Biochemist: The target is the ubiquitin-like protein FUBI, from Amniota: MQLFVRAQELHTLEVTGQETVAQIKAHVASLEGIAPEDQVVLLAGSPLEDEATLGQCGVEALTTLEVAGRMLGG

The starting antibody Fv is: VH: QVQLQQSGPELVKPGASVKMSCKASGYNFVIYDMGWVKQRTGQGLEWIGEILPYNGRTYYNEKFKDKATLTADKSSNTAYMQLSSLTSEDSAVYFCARGSWNLGGFYSYWGQGTTVTVSS VL: DIELTQSPASLSASVGETVTITCRASGNINNNLAWYQQKQGKSPQLLVYKASNLADGVPSRFSGSGSGTQYSLKINSLQPEDFGSYYCQHLYGSLPSTFGGGTKLEIK

Predicted complex (target, then binder):
């Protein structure tokens, strides 16, 4: 399924729902250079925990996750 | 409305520790960094460090790494700074400030400051 | 770690004058620089973020500029309320943040 991740730019990811939030952060780190520990992944304004899977968080196809973080202004 | 309310002034002896608080309201405490800044009387601003309440991640100025300890309590929306092994050099006003990630992480909201006086 | 060198350390000017304060970084900070104003006995207030963006409620007579290692704050047509201290700050990557040494702006 397709997932959108909005950090400094909007990214489209192909996911299964078994990925953890930590894996999403690692992907954003590879795309934008933001360390995972500097990221907060948000679903509808609510922060998600690193060890939770996308499926456990109730993430559906075409959902947009937002990434807040220290470097997102830079 | 965002507010940062800091704990009251502290008069302490050399060698003691002090723990001050910064209570946040009017925003989601968990997702914004809280910075801490020192200012001695008539002196400039010194960055101490910051904490992200979400996961407890901290960055410290190397000068303060063995002096200051930053913590956050998500349930009370309160950030804390503990200063250890106090000396007269630690007498200052200490500010908490919220980093606004949508503004580059810079400090758009500040507490009123906590005055620490270290006297023998 | 990045050091910020502010100049001048102090500046005397009259109401209506235009002044410029500079901040030099020891390495490239890629516009990750803010300017703050602090009046005597008060908390600092954000004026400029990301080198050139004016914070909400800040008068348009303030402007920031620069890139790389060289940054400036310009205040056009000084008003009585503009006198006080000014600080630059960087926040870049995982590096510790730092403040410049400050500039005291006094009425002539």
């Amino acid at each position: 399924m397709q997932l959108f991740v909005r950090a400094q730019e909007l990214h489209t990811l192909e996911v299964t729902g078994q990925e953890t939030v930590a894996q999403i952060k690692a992907h954003v780190a590879s795309l934008e250079g933001i360390a995972p520990e500097d990221q907060v992944v948000l679903l509808a304004g609510s922060p998600l925990e690193d060890e939770a899977t996308l499926g456990q968080c109730g993430v559906e196809a075409l959902t947009t996750l937002e990434v807040a973080g220290r470097m997102l202004g830079g | 409305q965002v507010q940062l309310q800091q704990s009251g002034p502290e008069l302490v002896k050399p060698g003691a520790s002090v723990k001050m608080s910064c209570k946040a309201s009017g925003y989601n405490f968990v997702i914004y960094d809280m910075g801490w800044v020192k200012q001695r009387t008539g002196q400039g601003l010194e960055w101490i460090g910051e904490i992200l309440p979400y996961n407890g991640r901290t960055y410290y100025n190397e000068k303060f790494k063995d002096k200051a300890t930053l913590t956050a309590d998500k349930s009370s929306n309160t950030a804390y700074m503990q200063l250890s092994s106090l000396t007269s050099e630690d007498s200052a006003v200490y500010f908490c400030a919220r980093g606004s990630w949508n503004l580059g992480g810079f400090y758009s909201y500040w507490g009123q400051g906590t005055t620490v006086t270290v006297s023998s | 770690d990045i050091e910020l060198t502010q100049s001048p350390a102090s500046l005397s000017a009259s109401v209506g004058e235009t002044v410029t304060i500079t901040c030099r970084a020891s390495g490239n900070i890629n516009n990750n620089l803010a300017w703050y104003q602090q009046k005597q006995g008060k908390s600092p207030q954000l004026l400029v973020y990301k080198a050139s963006n004016l914070a909400d409620g800040v008068p348009s007579r303030f402007s920031g500029s620069g890139s790389g290692t060289q940054y400036s704050l310009k205040i056009n047509s000084l008003q009585p309320e503009d006198f006080g201290s000014y600080y630059c700050q960087h926040l870049y990557g995982s590096l510790p943040s730092t403040f410049g040494g400050g500039t005291k702006l006094e009425i002539k």

Structural biologist: Every structure and effect on binding here comes from computational prediction, not measurement.

Biochemist: Numbering sequentially along each chain, what is the expected outcome of VH W101->Y, in CDR-H3?

Structural biologist: Binding is likely improved, and this mutant becomes the baseline. The tryptophan rests against target A68 and G69. Tyrosine keeps that packing and also lies against target E66 and hydrogen-bonds to it. Its hydroxyl probably suits this acidic spot on the strand.

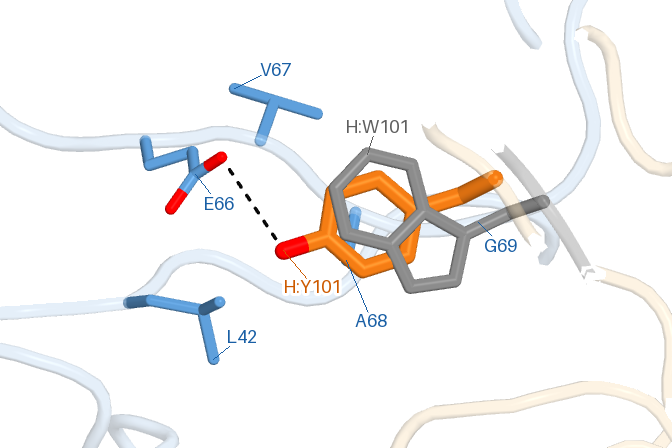
VH W101->Y near target E66, A68 and G69, with the old side chain gray, the new one orange and target residues blue. Throughout, dashed lines are the polar contacts of just the one model drawn; some don't hold up in repeat predictions, and the text doesn't count them.

Biochemist: Would VH Y54->H, in CDR-H2, make the binder better?

Structural biologist: Probably not; it looks far worse, with no reliable binding pose. The tyrosine packs against target V40 and P47 and hydrogen-bonds to target K25 and the L48 backbone. Histidine is aromatic too, but may be too short to bridge the nonpolar patch and those polar partners.

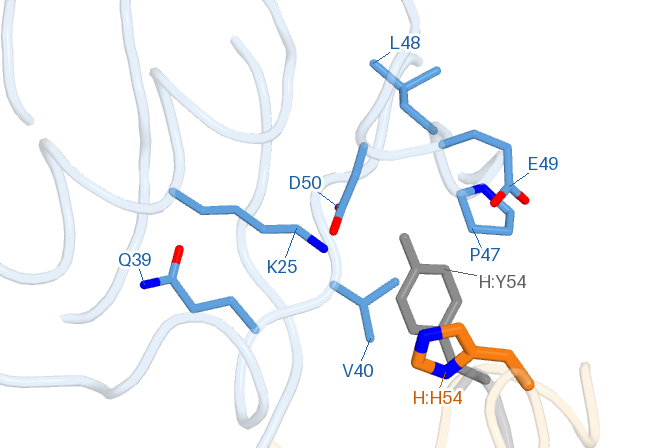
VH Y54->H, laid onto the baseline pose, near target K25, V40, P47 and L48.

Biochemist: Is VH Y54->K a tighter or a looser binder than the baseline?

Structural biologist: Much looser, by prediction, and the complex is again uncertain. Lysine has length but no flat ring to lay against target V40 and P47, and it would bring a positive charge near target K25.

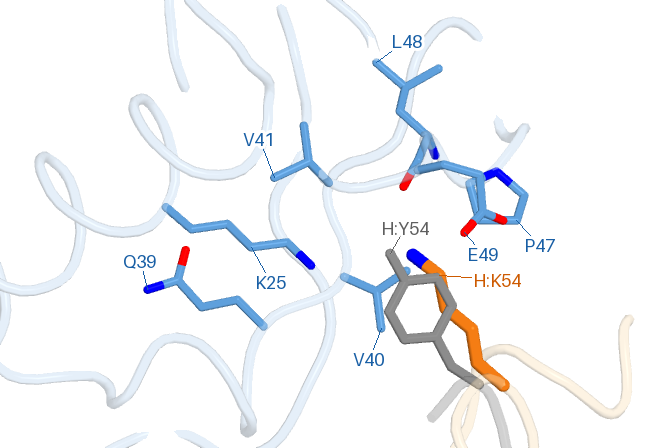
VH Y54->K, laid onto the baseline pose, near target K25, V40 and P47.

Biochemist: What is the verdict on VL S94->K, in CDR-L3: tighter, looser or the same?

Structural biologist: Predicted to be far looser, without a trustworthy pose. The serine hydrogen-bonds to target D38. Lysine might seem a natural partner for that acid, but a site that suits a short hydroxyl may have no room for a long chain.

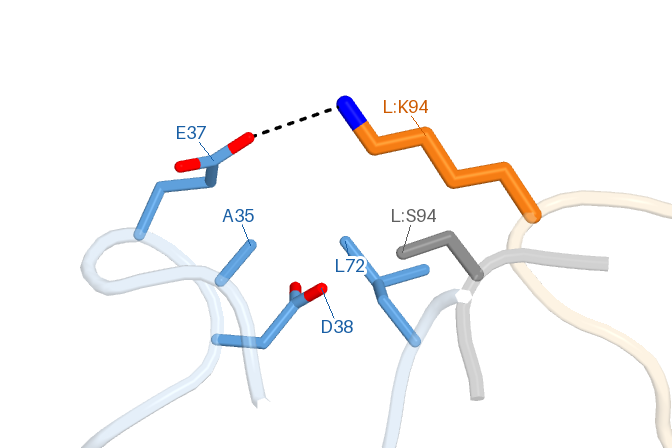
VL S94->K near target E37, D38 and L72.

Biochemist: Is VL Y92->D, in the same loop, favourable or unfavourable?

Structural biologist: Strongly favourable in the prediction, so it joins the baseline. The tyrosine packs on target G73, whereas aspartate only grazes target R70, L72 and G73. The larger changes lie elsewhere. VH I31 gains packing on target A68 and a backbone hydrogen bond with target G69, and VH D33 forms a salt bridge with target R70.

Meanwhile, VH R57 loses its salt bridge to target D38, VH Y101 leaves target G69, and VL L95 loses its backbone hydrogen bond to target R70. I infer that removing the ring lets the target's C-terminal tail settle differently.

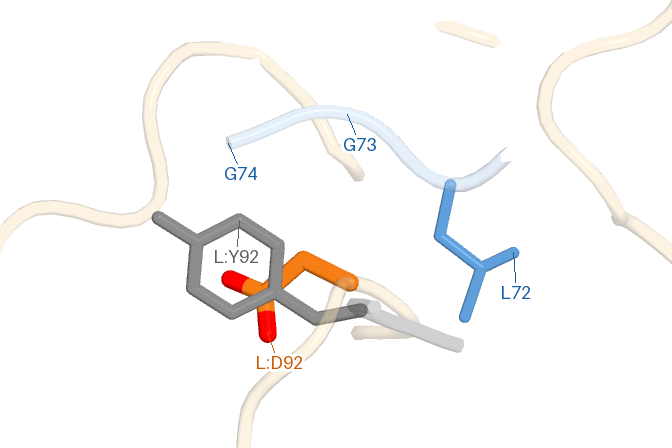
VL Y92->D near target L72, G73 and G74.

Biochemist: What should we expect from VH G105->V, in CDR-H3?

Structural biologist: Binding is likely severely impaired, and no convincing pose emerges. The glycine just brushes target M71 and L72. A branched side chain could crowd the tail there, or disturb a loop shape that depends on glycine's flexibility.

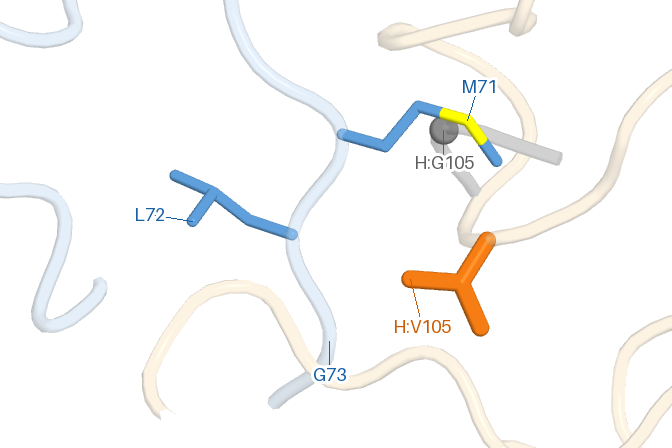
VH G105->V near target M71, L72 and G73.

Biochemist: Would VH Y54->N improve the binder?

Structural biologist: Probably not; it looks much worse and cannot be placed with confidence. In this baseline the tyrosine packs on target V40 and hydrogen-bonds to the target L48 backbone. Asparagine can hydrogen-bond, but presumably lacks both the reach and the nonpolar surface.

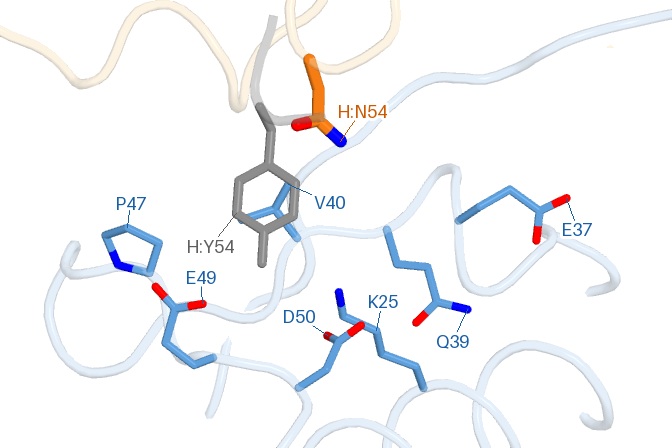
VH Y54->N near target K25, V40 and P47.

Biochemist: Does restoring tryptophan with VH Y101->W give a tighter or a looser binder?

Structural biologist: A far looser one, as modelled. The tyrosine now packs against target E66, V67, A68 and M71, with its hydrogen bond to E66. Tryptophan retains only A68 and M71, and the salt bridge between VH D33 and target R70 also disappears. Tyrosine is thus preferred both before and after the VL mutation, plausibly because it engages target E66.

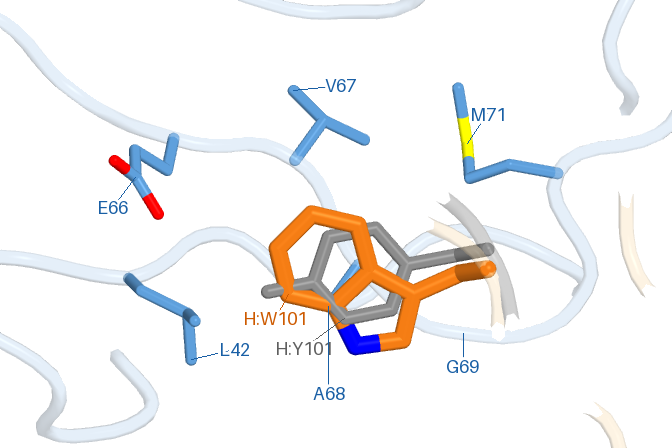
VH Y101->W near target E66, V67, A68 and M71.

Biochemist: And the verdict on VH L52->K, in CDR-H2?

Structural biologist: Much looser is the prediction, with no dependable pose. The leucine nestles against target D38, V40 and G69. Lysine would probably bury a charge beside the valine, at a cost the nearby acid cannot repay.

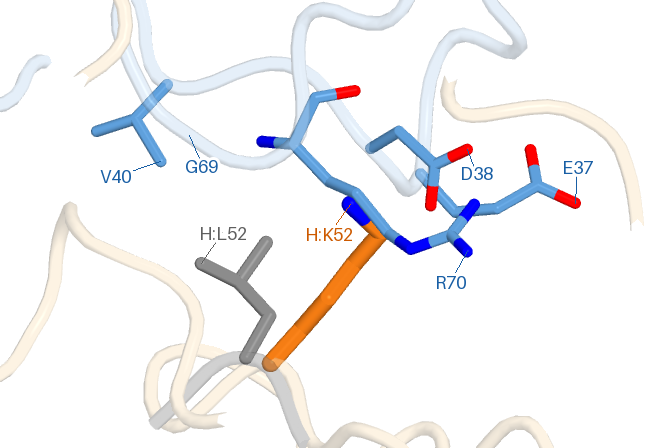
VH L52->K, laid onto the baseline pose, near target D38, V40 and G69.

Biochemist: Is VL G93->F, in CDR-L3, favourable or unfavourable?

Structural biologist: It is expected to be very unfavourable, and the binding mode becomes unclear. The glycine makes only light contact with target L72 and G73. That need not mean there is a cavity to fill: a phenyl ring may occupy space the tail needs.

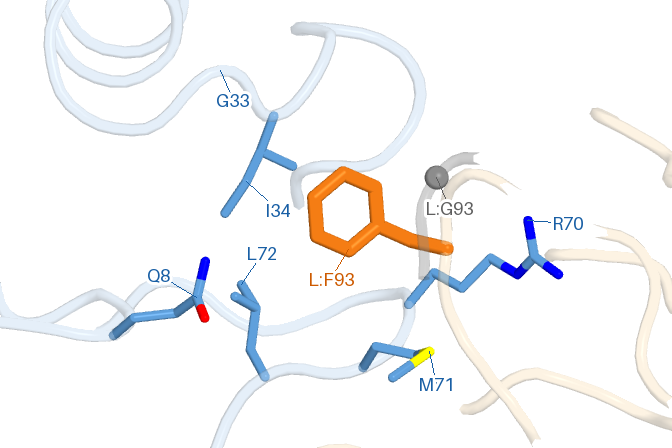
VL G93->F near target R70, M71 and L72.

Biochemist: How is VH Y54->M expected to compare with the baseline?

Structural biologist: Binding is likely much impaired, again without a credible pose. Methionine could in principle cover target V40, but cannot replace tyrosine's hydrogen bond to the target L48 backbone. Hydrophobicity alone seems insufficient.

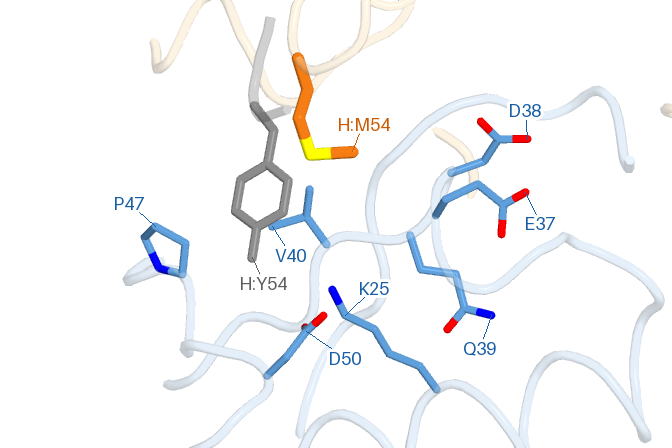
VH Y54->M near target K25, V40 and P47.

Biochemist: Would VH D33->W, in CDR-H1, make a better binder?

Structural biologist: Probably not; it looks far worse, and its placement is uncertain. The aspartate lies against target R70 and forms a salt bridge with it. Tryptophan can stack on arginine, but here I suspect it is too bulky to fit.

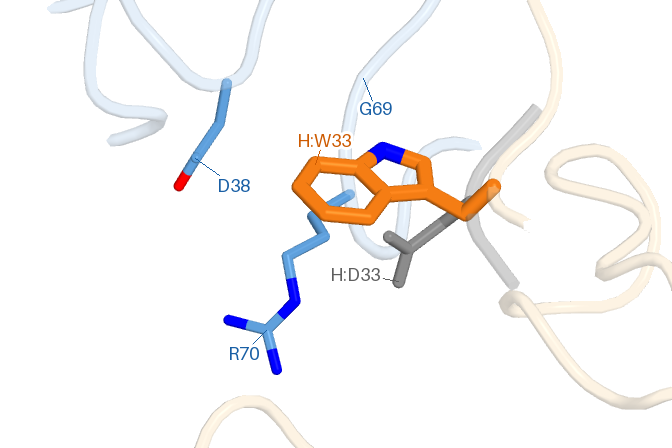
VH D33->W near target D38, G69 and R70.

Biochemist: Is VH I31->V, also in CDR-H1, tighter or looser?

Structural biologist: Neither; predicted affinity is about the same, and the baseline keeps isoleucine. That residue packs on target V40, L42 and A68, while valine packs on target L42 and P47. Both make the backbone hydrogen bond with target G69, though in the mutant VH Y101 loses touch with target V67. Either branched, nonpolar side chain appears to serve.

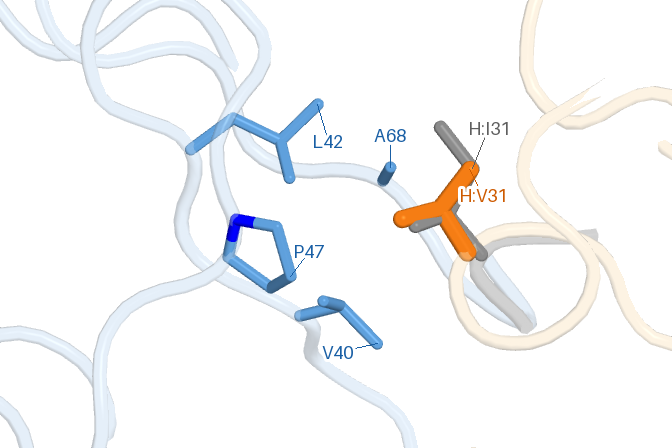
VH I31->V near target V40, L42, P47 and A68.

Biochemist: What is the verdict on VH D33->T?

Structural biologist: Tighter, by prediction, and it is carried into the baseline. Threonine gives up the salt bridge to target R70 but still packs against it. VH E50 gains packing on that arginine, while VH Y59 stops packing on target D38. A compact neutral residue may let the arginine settle against VH E50, so size appears to matter more than charge at VH position 33.

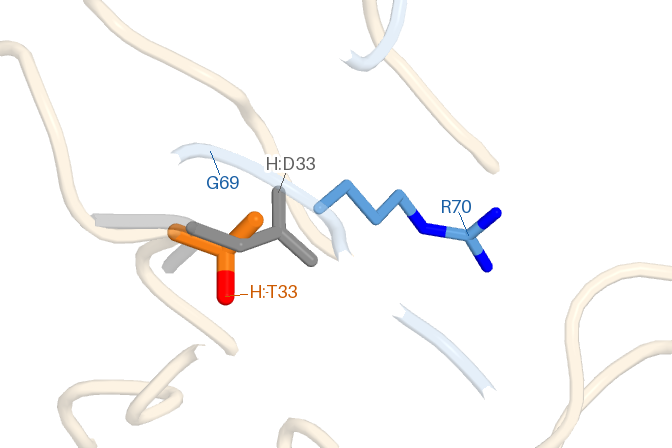
VH D33->T near target G69 and R70.

Biochemist: Is VH R57->L, in CDR-H2, favourable or unfavourable?

Structural biologist: Highly unfavourable, as computed. The arginine packs against target E37 and forms a salt bridge with it. Leucine keeps the packing but loses the charge pairing, and VH E50 no longer packs on target R70. This acidic part of the target seems to want a positive partner.

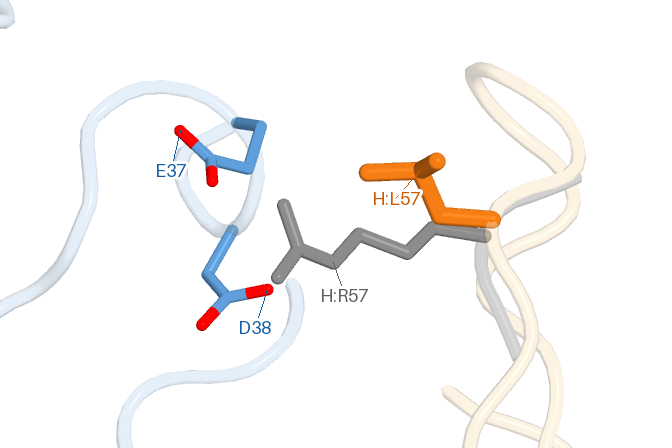
VH R57->L near target E37 and D38.

Biochemist: What is the expected outcome of VH Y54->D?

Structural biologist: Binding is likely greatly impaired, with no well-defined pose. The baseline tyrosine covers target V40 and P47 and hydrogen-bonds to the target L48 backbone. Aspartate is short and would put a charge against that nonpolar patch. Like the other replacements here, it lacks a ring combined with a far-reaching hydroxyl.

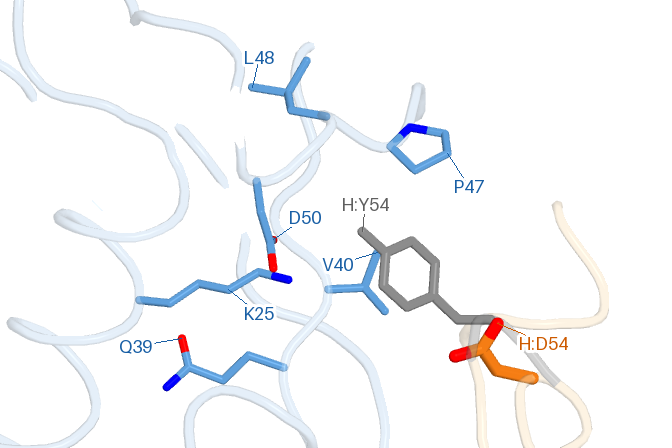
VH Y54->D near target K25, V40, P47 and L48.

Biochemist: Would VL K50->F, in CDR-L2, make the binder better?

Structural biologist: Probably not; it looks worse. The lysine only skims target G73, and phenylalanine finds no lasting contact. VL N30 also loses its hydrogen bond to the target G74 backbone, and VL N32 its packing on target G73. The harm may be indirect, through a looser hold on the tip of the tail.

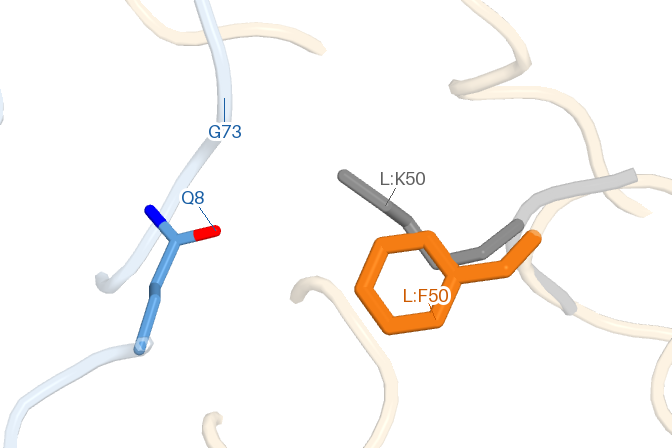
VL K50->F near target Q8 and G73.

Biochemist: Which design comes out best overall?

Structural biologist: The one combining VH W101->Y, VL Y92->D and VH D33->T. It has a confidently modelled interface and is predicted to bind far better than the starting antibody.

Its sequence is: VH: QVQLQQSGPELVKPGASVKMSCKASGYNFVIYTMGWVKQRTGQGLEWIGEILPYNGRTYYNEKFKDKATLTADKSSNTAYMQLSSLTSEDSAVYFCARGSYNLGGFYSYWGQGTTVTVSS VL: DIELTQSPASLSASVGETVTITCRASGNINNNLAWYQQKQGKSPQLLVYKASNLADGVPSRFSGSGSGTQYSLKINSLQPEDFGSYYCQHLDGSLPSTFGGGTKLEIK

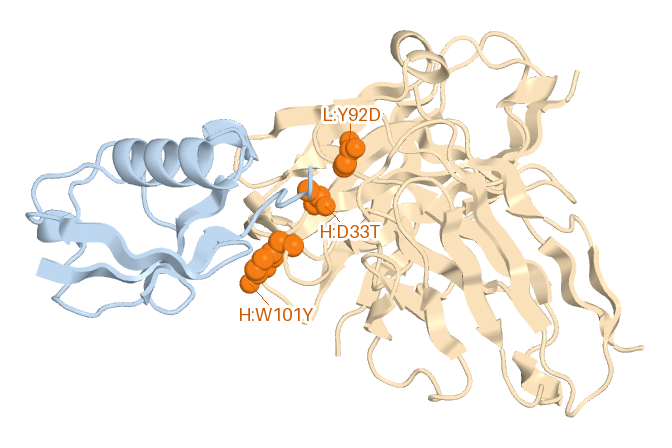
The whole final complex, with the target pale blue, the binder pale orange and side chains that differ from the start as orange spheres.

Biochemist: So what does this target want from a binder?

Structural biologist: On the target's strands, the predictions favour two tyrosines. VH Y54 covers target V40 and P47 and hydrogen-bonds to the L48 backbone, while VH Y101 hydrogen-bonds to target E66 and packs along V67, A68 and M71. Nonpolar residues fill in around target V40 and L42: leucine at VH 52, and isoleucine or valine at VH 31.

At the charged sites, they favour VH R57 paired with target E37, and VH E50 paired with target R70 beside a compact, neutral VH T33. VH N55 and VH Y59 add hydrogen bonds to the target E37 backbone and to target D38, respectively.

The target's tail appears to need room. The predictions prefer aspartate to tyrosine at VL 92, and glycine at VL 93 and VH 105. VL N30, N32, L91 and G93 then hold target L72 through G74 with packing and hydrogen bonds to its backbone.

They argue against replacing either tyrosine, removing the charge at VH 57, putting lysine at VH 52 or VL 94, and placing phenylalanine at VL 50. They also disfavour adding bulk at VH 33 or at either glycine, even where the existing contact looks slight.